Reworking an antibody Fv against a bacterial plasmid stabilization system protein

The target is a plasmid stabilization system protein from Bacteria, and the sequence used may be one domain of it. The binder is an antibody Fv, a heavy and a light variable domain. Residues are numbered sequentially along each chain, not by an antibody scheme.

Target sequence: MLNLTFHPDLSQEIKSSYDWYQLQAKGLGDDFIKELEPAFKTILALPRTWPKFGANHHRFLLSRFPFSVIYQVHSDNLYVIAIMHNSKNPGYWLKRG

Starting design: VH: EVQLVESGGGLVQPGGSLRLSCAASGYTFSSDYMHWVRQAPGKGLEWVARVRPSDGSTSYNQKFKGRFTLSVDNSKNTAYLQMNSLRAEDTAVYYCARYPTDWWGQGTLVTVSS VL: DIQMTQSPSSLSASVGDRVTITCRSSQSNMAYLGFAILHWYQQKPGKAPKLLIYTTDELLSGVPSRFSGSGSGTDFTLTISSLQPEDFATYFCSQNDGDTWTFGQGTKVEIK

Modelled complex:
């Protein structure tokens, strides 16, 4: 099984989305966080199945929230680049790779 | 003004059942989580369960799963905690609280004793 | 399930003292979270708990600035920089993993 690794900017990105959802409805940010672990487990189970997103990335859509897990598959790890809102332009994370 | 009012507490024998109510006002009931938290006399706080009124989804502290059932009636802005197979260790003040728990009710006492 | 352990269980302190209460989680946060959904509450006898600190270190509006929170990973701290008579209470931490909610056992602060 590949090792799961995360870009260092991910935590602040997740915090920003969490805070936004909590402002919309109390507990909604908690629901957003709850979706992330199962998504990572699903990706790890079948790393190359999800649609390619550019030359070197894959995109996994969350089921209940309009966000995508952007990741790369390396020889010995799965590297999560971003948790991107589906309406955002991908440019902000292109340097992360 | 947000208000949460618990009711339905009282004395019950071991093995008995009791239904607690939490009536809410002063906010949009369906949009926020409602939690039940209990506190045994002289002890700390213990989370029991939560419900999202908009879709009725629930989550329970595993300690209580199977004995306690949480439900809502959105027409009355009220959450209910059905407690079955009660034991002496269930004796506590039961609070309802709106997450992130900046509003708590006054609590209702449940005493389980022979 | 996450277990939360507070230390100390009780303490006595004088008005003006700096008081530190710690809360330890049995599990660290996931590597991708740089924050904890960890809150601090104050409870006075016969009253419902009152939220003081939201998400580790965010002081709730109206809470005196002498209260502060810090921590990461498994270790979190509530600090009262200069204890006042009205701070005599029991303090609880809580952590939420997005689904379930766990409280520490509490720390009773007595003024002496």
């Amino acid at each position: 099984m590949l090792n799961l690794t995360f870009h260092p900017d991910l935590s602040q990105e997740i915090k920003s989305s969490y805070d936004w959802y909590q402002l919309q409805a109390k507990g909604l940010g908690d629901d957003f966080i709850k979706e992330l672990e199962p998504a990572f487990k699903t990706i790890l189970a079948l790393p190359r199945t999800w649609p390619k997103f550019g030359a070197n990335h894959h995109r996994f859509l969350l089921s209940r929230f309009p966000f995508s897990v952007i990741y790369q598959v390396h020889s010995d790890n799965l590297y999560v680049i971003a948790i991107m809102h589906n309406s955002k332009n991908p440019g902000y994370w292109l340097k992360r790779g | 003004e947000v208000q949460l009012v618990e009711s339905g507490g009282g004395l019950v024998q071991p093995g008995g059942s009791l239904r607690l109510s939490c009536a809410a006002s002063g906010y949009t009931f369906s949009s926020d989580y409602m939690h039940w938290v209990r506190q045994a006399p002289g002890k700390g706080l213990e989370w029991v369960a939560r419900v999202r009124p908009s879709d009725g989804s629930t989550s329970y502290n595993q300690k209580f799963k199977g004995r306690f059932t949480l439900s809502v009636d959105n027409s009355k802005n009220t959450a209910y905690l059905q407690m079955n197979s009660l034991r002496a260790e269930d004796t506590a003040v039961y609070y309802c609280a709106r997450y992130p728990t900046d509003w708590w009710g006054q609590g209702t006492l449940v005493t389980v004793s022979s | 399930d996450i277990q939360m352990t507070q230390s100390p269980s009780s303490l006595s302190a004088s008005v003006g003292d700096r008081v530190t209460i710690t809360c330890r989680s049995s599990q660290s946060n996931m590597a991708y979270l740089g924050f904890a959904i960890l809150h601090w509450y104050q409870q006075k006898p016969g009253k419902a708990p009152k939220l003081l600190i939201y998400t580790t270190d965010e002081l709730l509006s109206g809470v005196p600035s002498r209260f502060s929170g810090s921590g990461s990973g498994t270790d979190f701290t509530l600090t009262i920089s200069s204890l006042q008579p009205e701070d005599f209470a029991t303090y609880f931490c809580s952590q939420n993993d997005g689904d379930t909610w766990t409280f520490g056992q509490g720390t009773k602060v007595e003024i002496k």

The starting design sat mainly on the target's helices and on the short loop A25-K26-G27. The heavy chain covered that loop and the acidic residues just after it. Heavy Y99 and P100, in the CDR H3 loop, lay against target K26, and Y99 also hydrogen-bonded to target D30. Heavy D102 paired its charge with K26, while heavy R52, in CDR H2, formed a salt bridge with target D31. The light chain took the greasier side. In its CDR L1 loop, Y32 packed among target F6, I14, L36 and F40, and F35 lay against target K15, Y18 and I33. Light E58 and D99 held target lysines K15 and K34 by salt bridges. All of this, and every effect on binding described below, is a reasonable estimate from a structure prediction model; none of it has been measured.

The first mutant carried light Y54→F. Y54 is a framework residue beside CDR L2, and its contact was a hydrogen bond to target Q22. The modelled interface deteriorated, and the baseline stayed as it was. The prediction gave no dependable placement for F54. Phenylalanine lacks tyrosine's hydroxyl and cannot replace that hydrogen bond, which may be part of the cost.

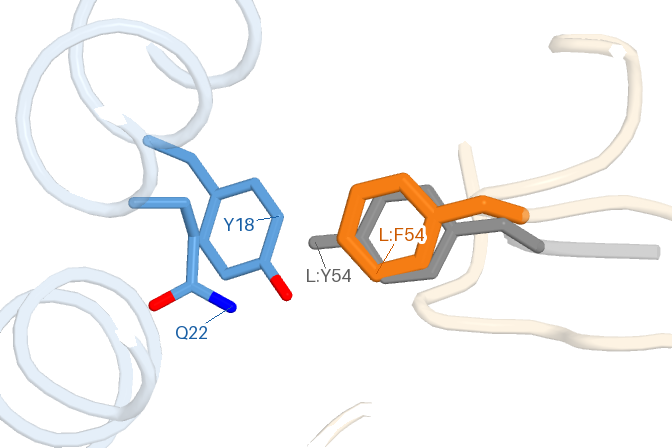
Light Y54→F, with the old side chain in gray, the new one in orange, and target Y18 and Q22 in blue. Here and below, any dashes link polar atoms that lie close in one sampled model; the text goes by what most predictions agree on, which may be fewer bonds.

Another mutant joined heavy R52→L + light A31→L. R52 held the salt bridge with target D31, though it also lay near the like-charged target R64; A31, in CDR L1, had no steady contact with the target. Predicted affinity fell, so the baseline was kept. Neither leucine could be placed reliably. Uncharged leucine cannot pair with D31, which probably hurt, but the two mutations were not tested apart.

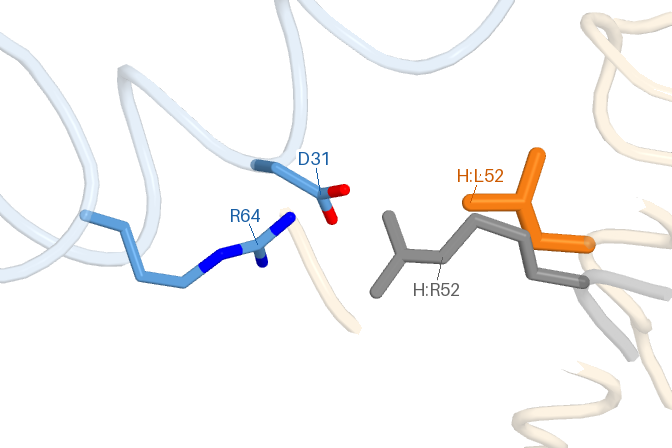
Heavy R52→L from the double mutant, shown with target D31 and R64.

The same arginine changed again in heavy Y33→N + heavy R52→Y. Y33, in CDR H1, packed on target G27 and hydrogen-bonded to target D31, the residue that R52 gripped by charge. The pair was predicted to be damaging, and the baseline did not move. The modelled positions of N33 and Y52 were too uncertain to read contacts from. Tyrosine carries no positive charge to offer D31, a likely part of the loss, though the share of each mutation is unknown.

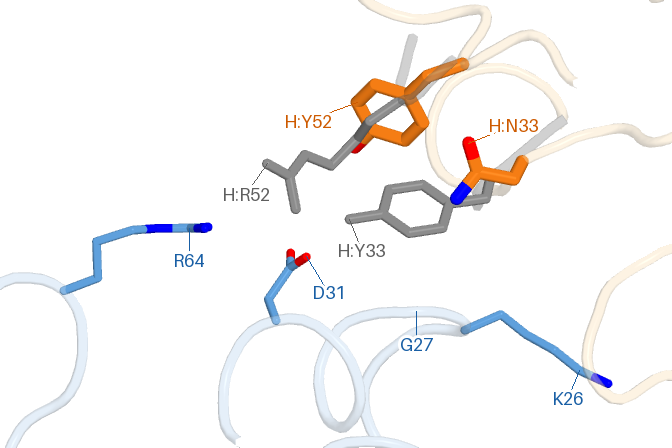
Heavy Y33→N and heavy R52→Y, shown with target K26, G27, D31 and R64.

Heavy Y99→D replaced a large aromatic side chain in CDR H3 with a small acid. Y99 had packed on target K26, G27 and D30 and hydrogen-bonded to D30. The result was a large predicted gain, and this mutant became the baseline. D99 still lay against K26 but now sat near D30, which carries the same charge. Elsewhere, heavy R50 gained a salt bridge with target D31 and light T55 packed on target K15, while heavy P100 lost its contact with K26. A negative charge suits lysine K26, which may have helped; the closeness to D30 argues the other way, so the contacts explain the gain only in part.

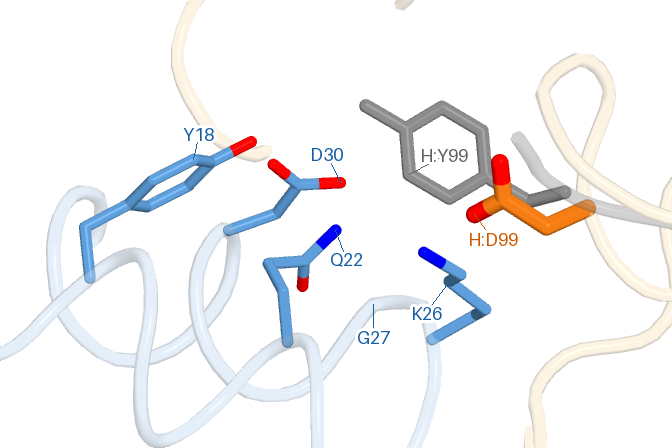
Heavy Y99→D, shown with target Y18, Q22, K26, G27 and D30.

Next to it in CDR H3, the mutation was heavy P100→S, at a residue that no longer had a steady target contact. The modelled interaction became much weaker, and the baseline held. This happened although S100 hydrogen-bonded to target Q22 and the side chain of heavy D99 gained a hydrogen bond to the backbone of target G27. The new contacts do not account for the loss. Proline is stiffer than serine, so the loop may have depended on that rigidity.

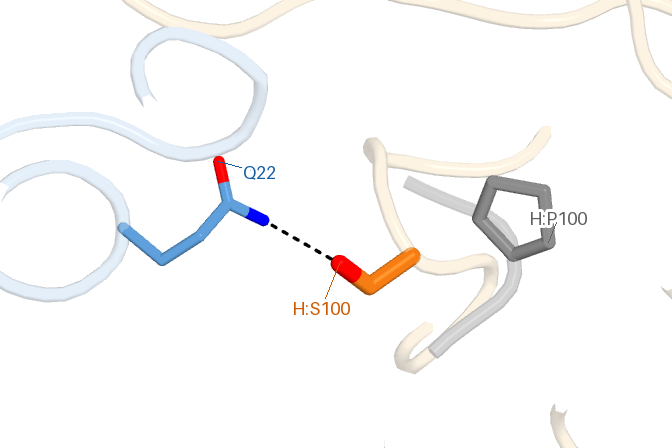
Heavy P100→S, with the old binder laid onto the new pose, and target Q22.

In the light chain's CDR L3, N96→G altered a residue that made only slight contact with target D30. A large predicted loss followed, and the mutant was not carried forward. G96 had no steady contact, yet other residues gained some: heavy D32 packed on target K26, heavy D99 hydrogen-bonded to the backbone of target G27, and light T55 shifted from target K15 to Y18. Lost contact is therefore a poor explanation. Glycine's greater flexibility may have unsettled the loop.

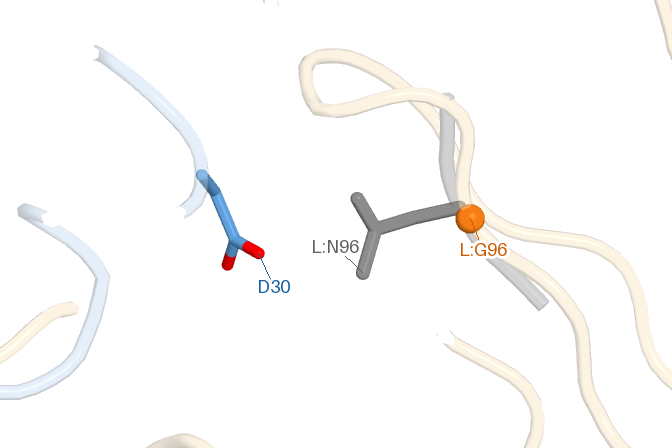
Light N96→G, shown with target D30.

Light Y32→G removed a whole side chain from CDR L1. Y32 packed on target F6, I14, L36 and F40 and hydrogen-bonded to target E37. The modelled interface improved plainly, and this mutant became the new baseline. G32 kept only a slight contact with F6. Around it, light N29 gained a hydrogen bond to E37, heavy D32 packed on target K26, and the backbones of heavy Y33 and K26 hydrogen-bonded. Against that, light A31 lost its packing on F6, light L33 on target I33 and light T55 on target K15. The tally does not clearly explain the gain; a small, flexible glycine may have let the loop settle differently.

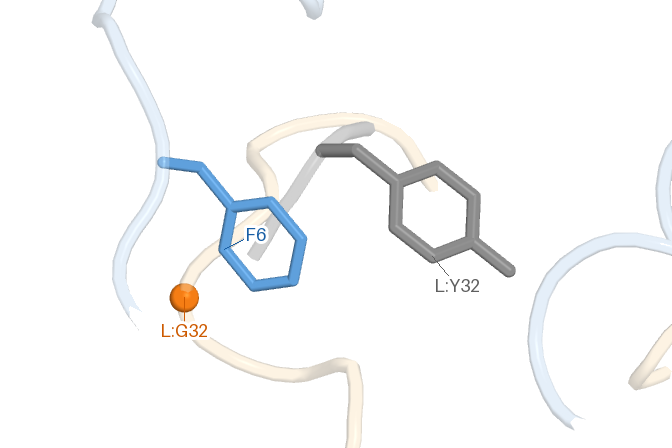
Light Y32→G, with the old binder laid onto the new pose, and target F6.

One double mutant combined heavy S31→A + light F35→G. S31, in CDR H1, only grazed target A25 and K26, whereas F35 packed on target I14, K15, Y18 and I33. Predicted affinity fell sharply, leaving the baseline in place. A31 grazed the same two residues, but G35 had no steady contact. Heavy R50 also lost its salt bridge with target D31, and light N29 its contacts with target E37, while heavy D99 hydrogen-bonded to target Q22 and light T55 packed on K15. Losing the aromatic ring at 35 is the likelier cause, though the pair does not prove it.

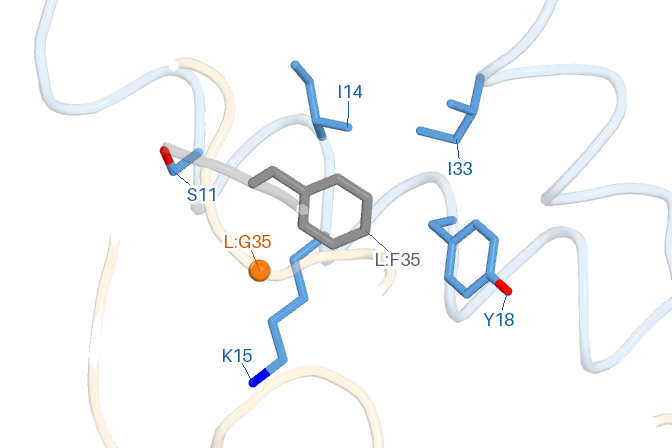
Light F35→G from the double mutant, shown with target S11, I14, K15, Y18 and I33.

F35 was then exchanged for a larger aromatic residue, light F35→W, at the same contact with target I14, K15, Y18 and I33. The modelled interaction got weaker, and the baseline was retained. W35 packed on exactly the same four residues, so the list of contacts does not show what went wrong. Tryptophan's extra bulk may simply fit less well.

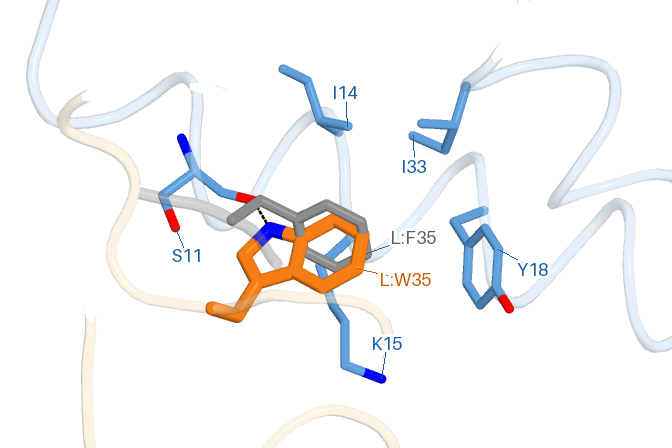
Light F35→W, shown with target S11, I14, K15, Y18 and I33.

Light D99→P fell in CDR L3, where D99 packed on target K34 and formed a salt bridge with it. The mutation was predicted to be severely damaging and went no further. P99 had no trustworthy modelled position. Proline has no charge to pair with the lysine, which probably explains at least some of the loss.

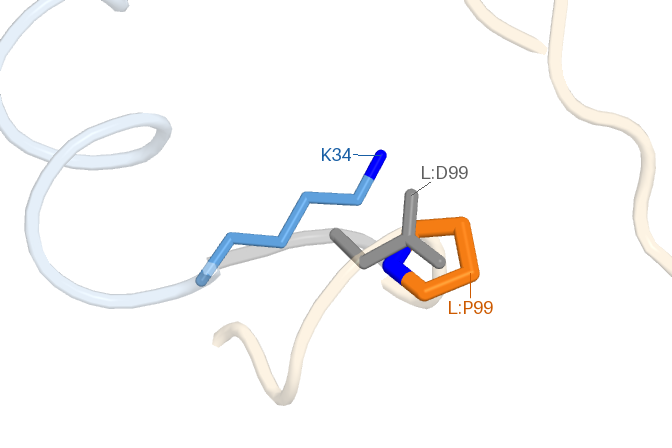
Light D99→P, with the mutant laid onto the earlier design's pose, and target K34.

In light N29→T, a CDR L1 residue that packed on target E37 and hydrogen-bonded to it was replaced. Predicted affinity was essentially unchanged, and the baseline stayed. T29 had no steady contact with the target, which suggests that N29's hold on E37 contributed little.

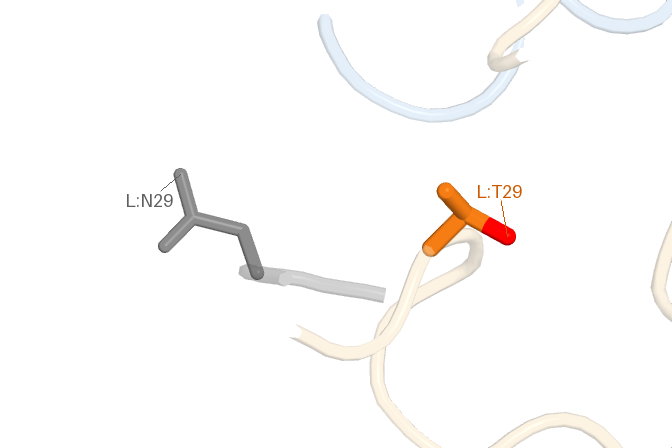
Light N29→T, with the old binder laid onto the new pose and no target residue close enough to be drawn.

Heavy D32→N took the charge from a CDR H1 residue that packed on target K26 and whose side chain hydrogen-bonded to K26's backbone. It was predicted to be tolerated, with no real change, and was not adopted. N32 kept the backbone hydrogen bond and packed on target A25 as well as K26, while heavy R50 lost a salt bridge with target D30. Asparagine is close to aspartate in size and still polar, which may be why so little changed.

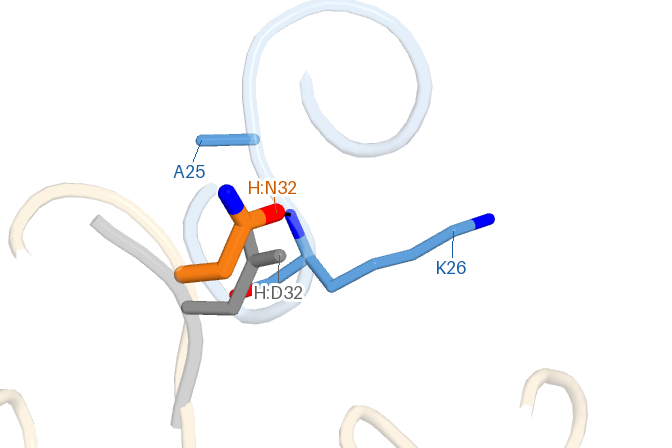
Heavy D32→N, shown with target A25 and K26.

The framework position returned in light Y54→P. In this baseline Y54 packed on target Y18. The modelled interface deteriorated, so the mutation was dropped. P54 made no steady contact, and two heavy-chain contacts also went: the backbone hydrogen bond between Y33 and target K26, and the salt bridge from R50 to target D30. Proline has no aromatic ring to set against Y18, a plausible reason. Since phenylalanine, which keeps a ring, also scored poorly here earlier, the hydroxyl may matter too.

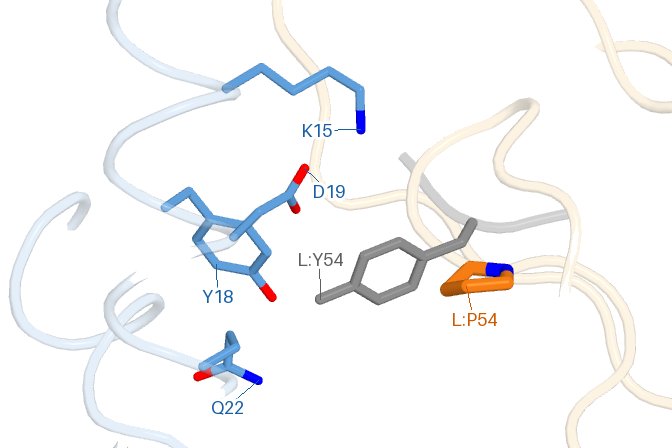
Light Y54→P, shown with target K15, Y18, D19 and Q22.

Light F35→H put a smaller, more polar ring where F35 packed on target I14, K15, Y18 and I33. A large predicted loss resulted, and the baseline was unchanged. H35 could not be placed with confidence. Its polarity probably suits the greasy parts of this site poorly.

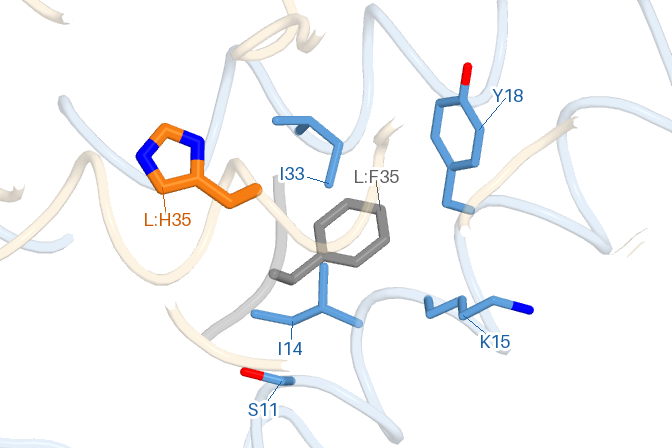
Light F35→H, shown with target S11, I14, K15, Y18 and I33.

Two heavy-chain mutations came together in Y33→R + D99→E. Y33 packed on target G27 and D31, hydrogen-bonded to D31, and shared a backbone hydrogen bond with target K26; D99 packed on K26 near the like-charged D30. The modelled interaction weakened greatly, and the baseline was kept. R33 formed a salt bridge with D31 and hydrogen-bonded to the backbone of G27, and E99 packed on K26 and G27, still near D30. Yet heavy R50 lost its salt bridges with D30 and D31, and heavy D102 its packing on K26. R33 may have competed with R50 for the same acids, but the pair leaves each mutation's part unresolved.

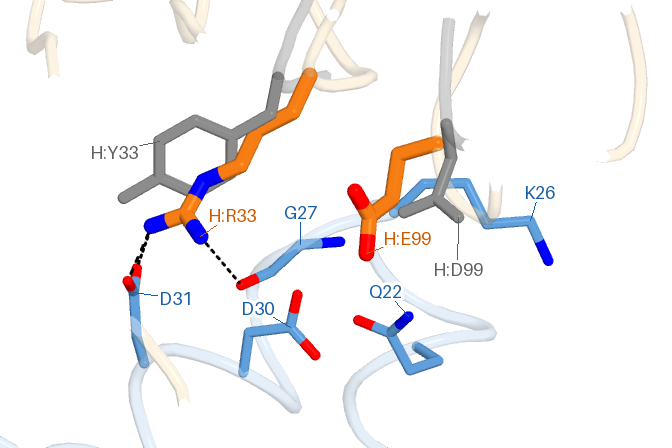
Heavy Y33→R and heavy D99→E, shown with target Q22, K26, G27, D30 and D31.

Heavy D32→E + light G34→L paired a longer acid in CDR H1 with a greasy side chain in CDR L1. D32 packed on target K26 and hydrogen-bonded to its backbone, while G34 only grazed target S11. The pair was predicted to be advantageous, a plain gain, and became the baseline. E32 kept just a light touch on K26. L34 packed on target F6 and I14, and its backbone hydrogen-bonded to S11. Light M30 moved onto target L4 and F6, losing L36, and its backbone hydrogen-bonded to target E37; the Y33 backbone bond to K26 and the N29 hydrogen bond to E37 were lost. Leucine suits greasy F6 and I14, so it may account for much of the gain, but the mutations were not separated.

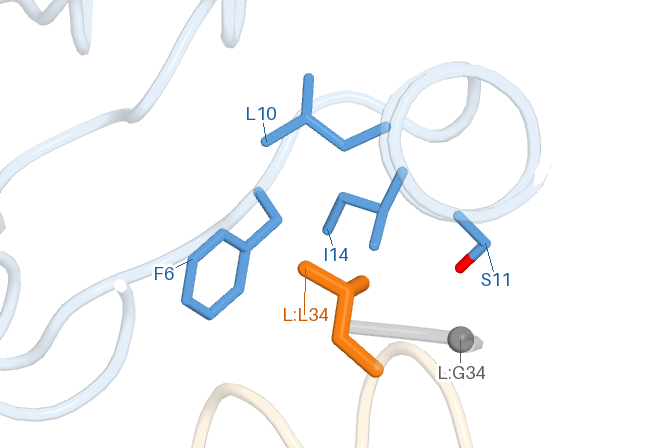
Light G34→L from the double mutant, shown with target F6, L10, S11 and I14.

That mutant was the overall best, with a predicted affinity far above the starting design's. It carried heavy D32→E and Y99→D, and light Y32→G and G34→L.

Final design: VH: EVQLVESGGGLVQPGGSLRLSCAASGYTFSSEYMHWVRQAPGKGLEWVARVRPSDGSTSYNQKFKGRFTLSVDNSKNTAYLQMNSLRAEDTAVYYCARDPTDWWGQGTLVTVSS VL: DIQMTQSPSSLSASVGDRVTITCRSSQSNMAGLLFAILHWYQQKPGKAPKLLIYTTDELLSGVPSRFSGSGSGTDFTLTISSLQPEDFATYFCSQNDGDTWTFGQGTKVEIK

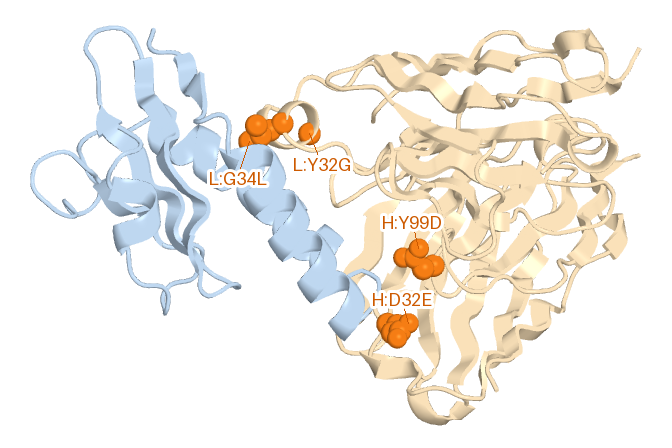
The whole final complex, with the target in pale blue, the binder in pale orange, and the side chains that differ from the start as orange spheres.

Taken together, the predictions favor a binder that meets this target with a greasy light-chain loop and well-placed charges around it. Light position 35 wants phenylalanine against target I14, K15, Y18 and I33: tryptophan and histidine were each predicted to be worse, as was glycine in a pair. Light 34 appears to favor leucine against F6 and I14, and light 32 favored glycine over tyrosine, so filling every space is not the rule. Light D99 should keep its negative charge for K34, and light 54 should stay tyrosine, near Y18 and Q22. In the heavy chain, aspartate at 99, beside K26, was strongly favored over tyrosine; glutamate there was tried only alongside Y33→R, so its own effect is open. Heavy R52 and Y33, which both reach D31, are best left alone, although their replacements were tested only in combinations. Heavy P100 and light N96 also deserve to stay, despite touching the target little: the predictions penalized both changes heavily, perhaps because of loop shape. Heavy 32 and light 29 look more forgiving, since asparagine and threonine respectively made almost no difference. What to avoid, then, is removing the charges that face K34 and probably D31, putting a polar or oversized ring at light 35, and judging a mutation by its number of contacts alone.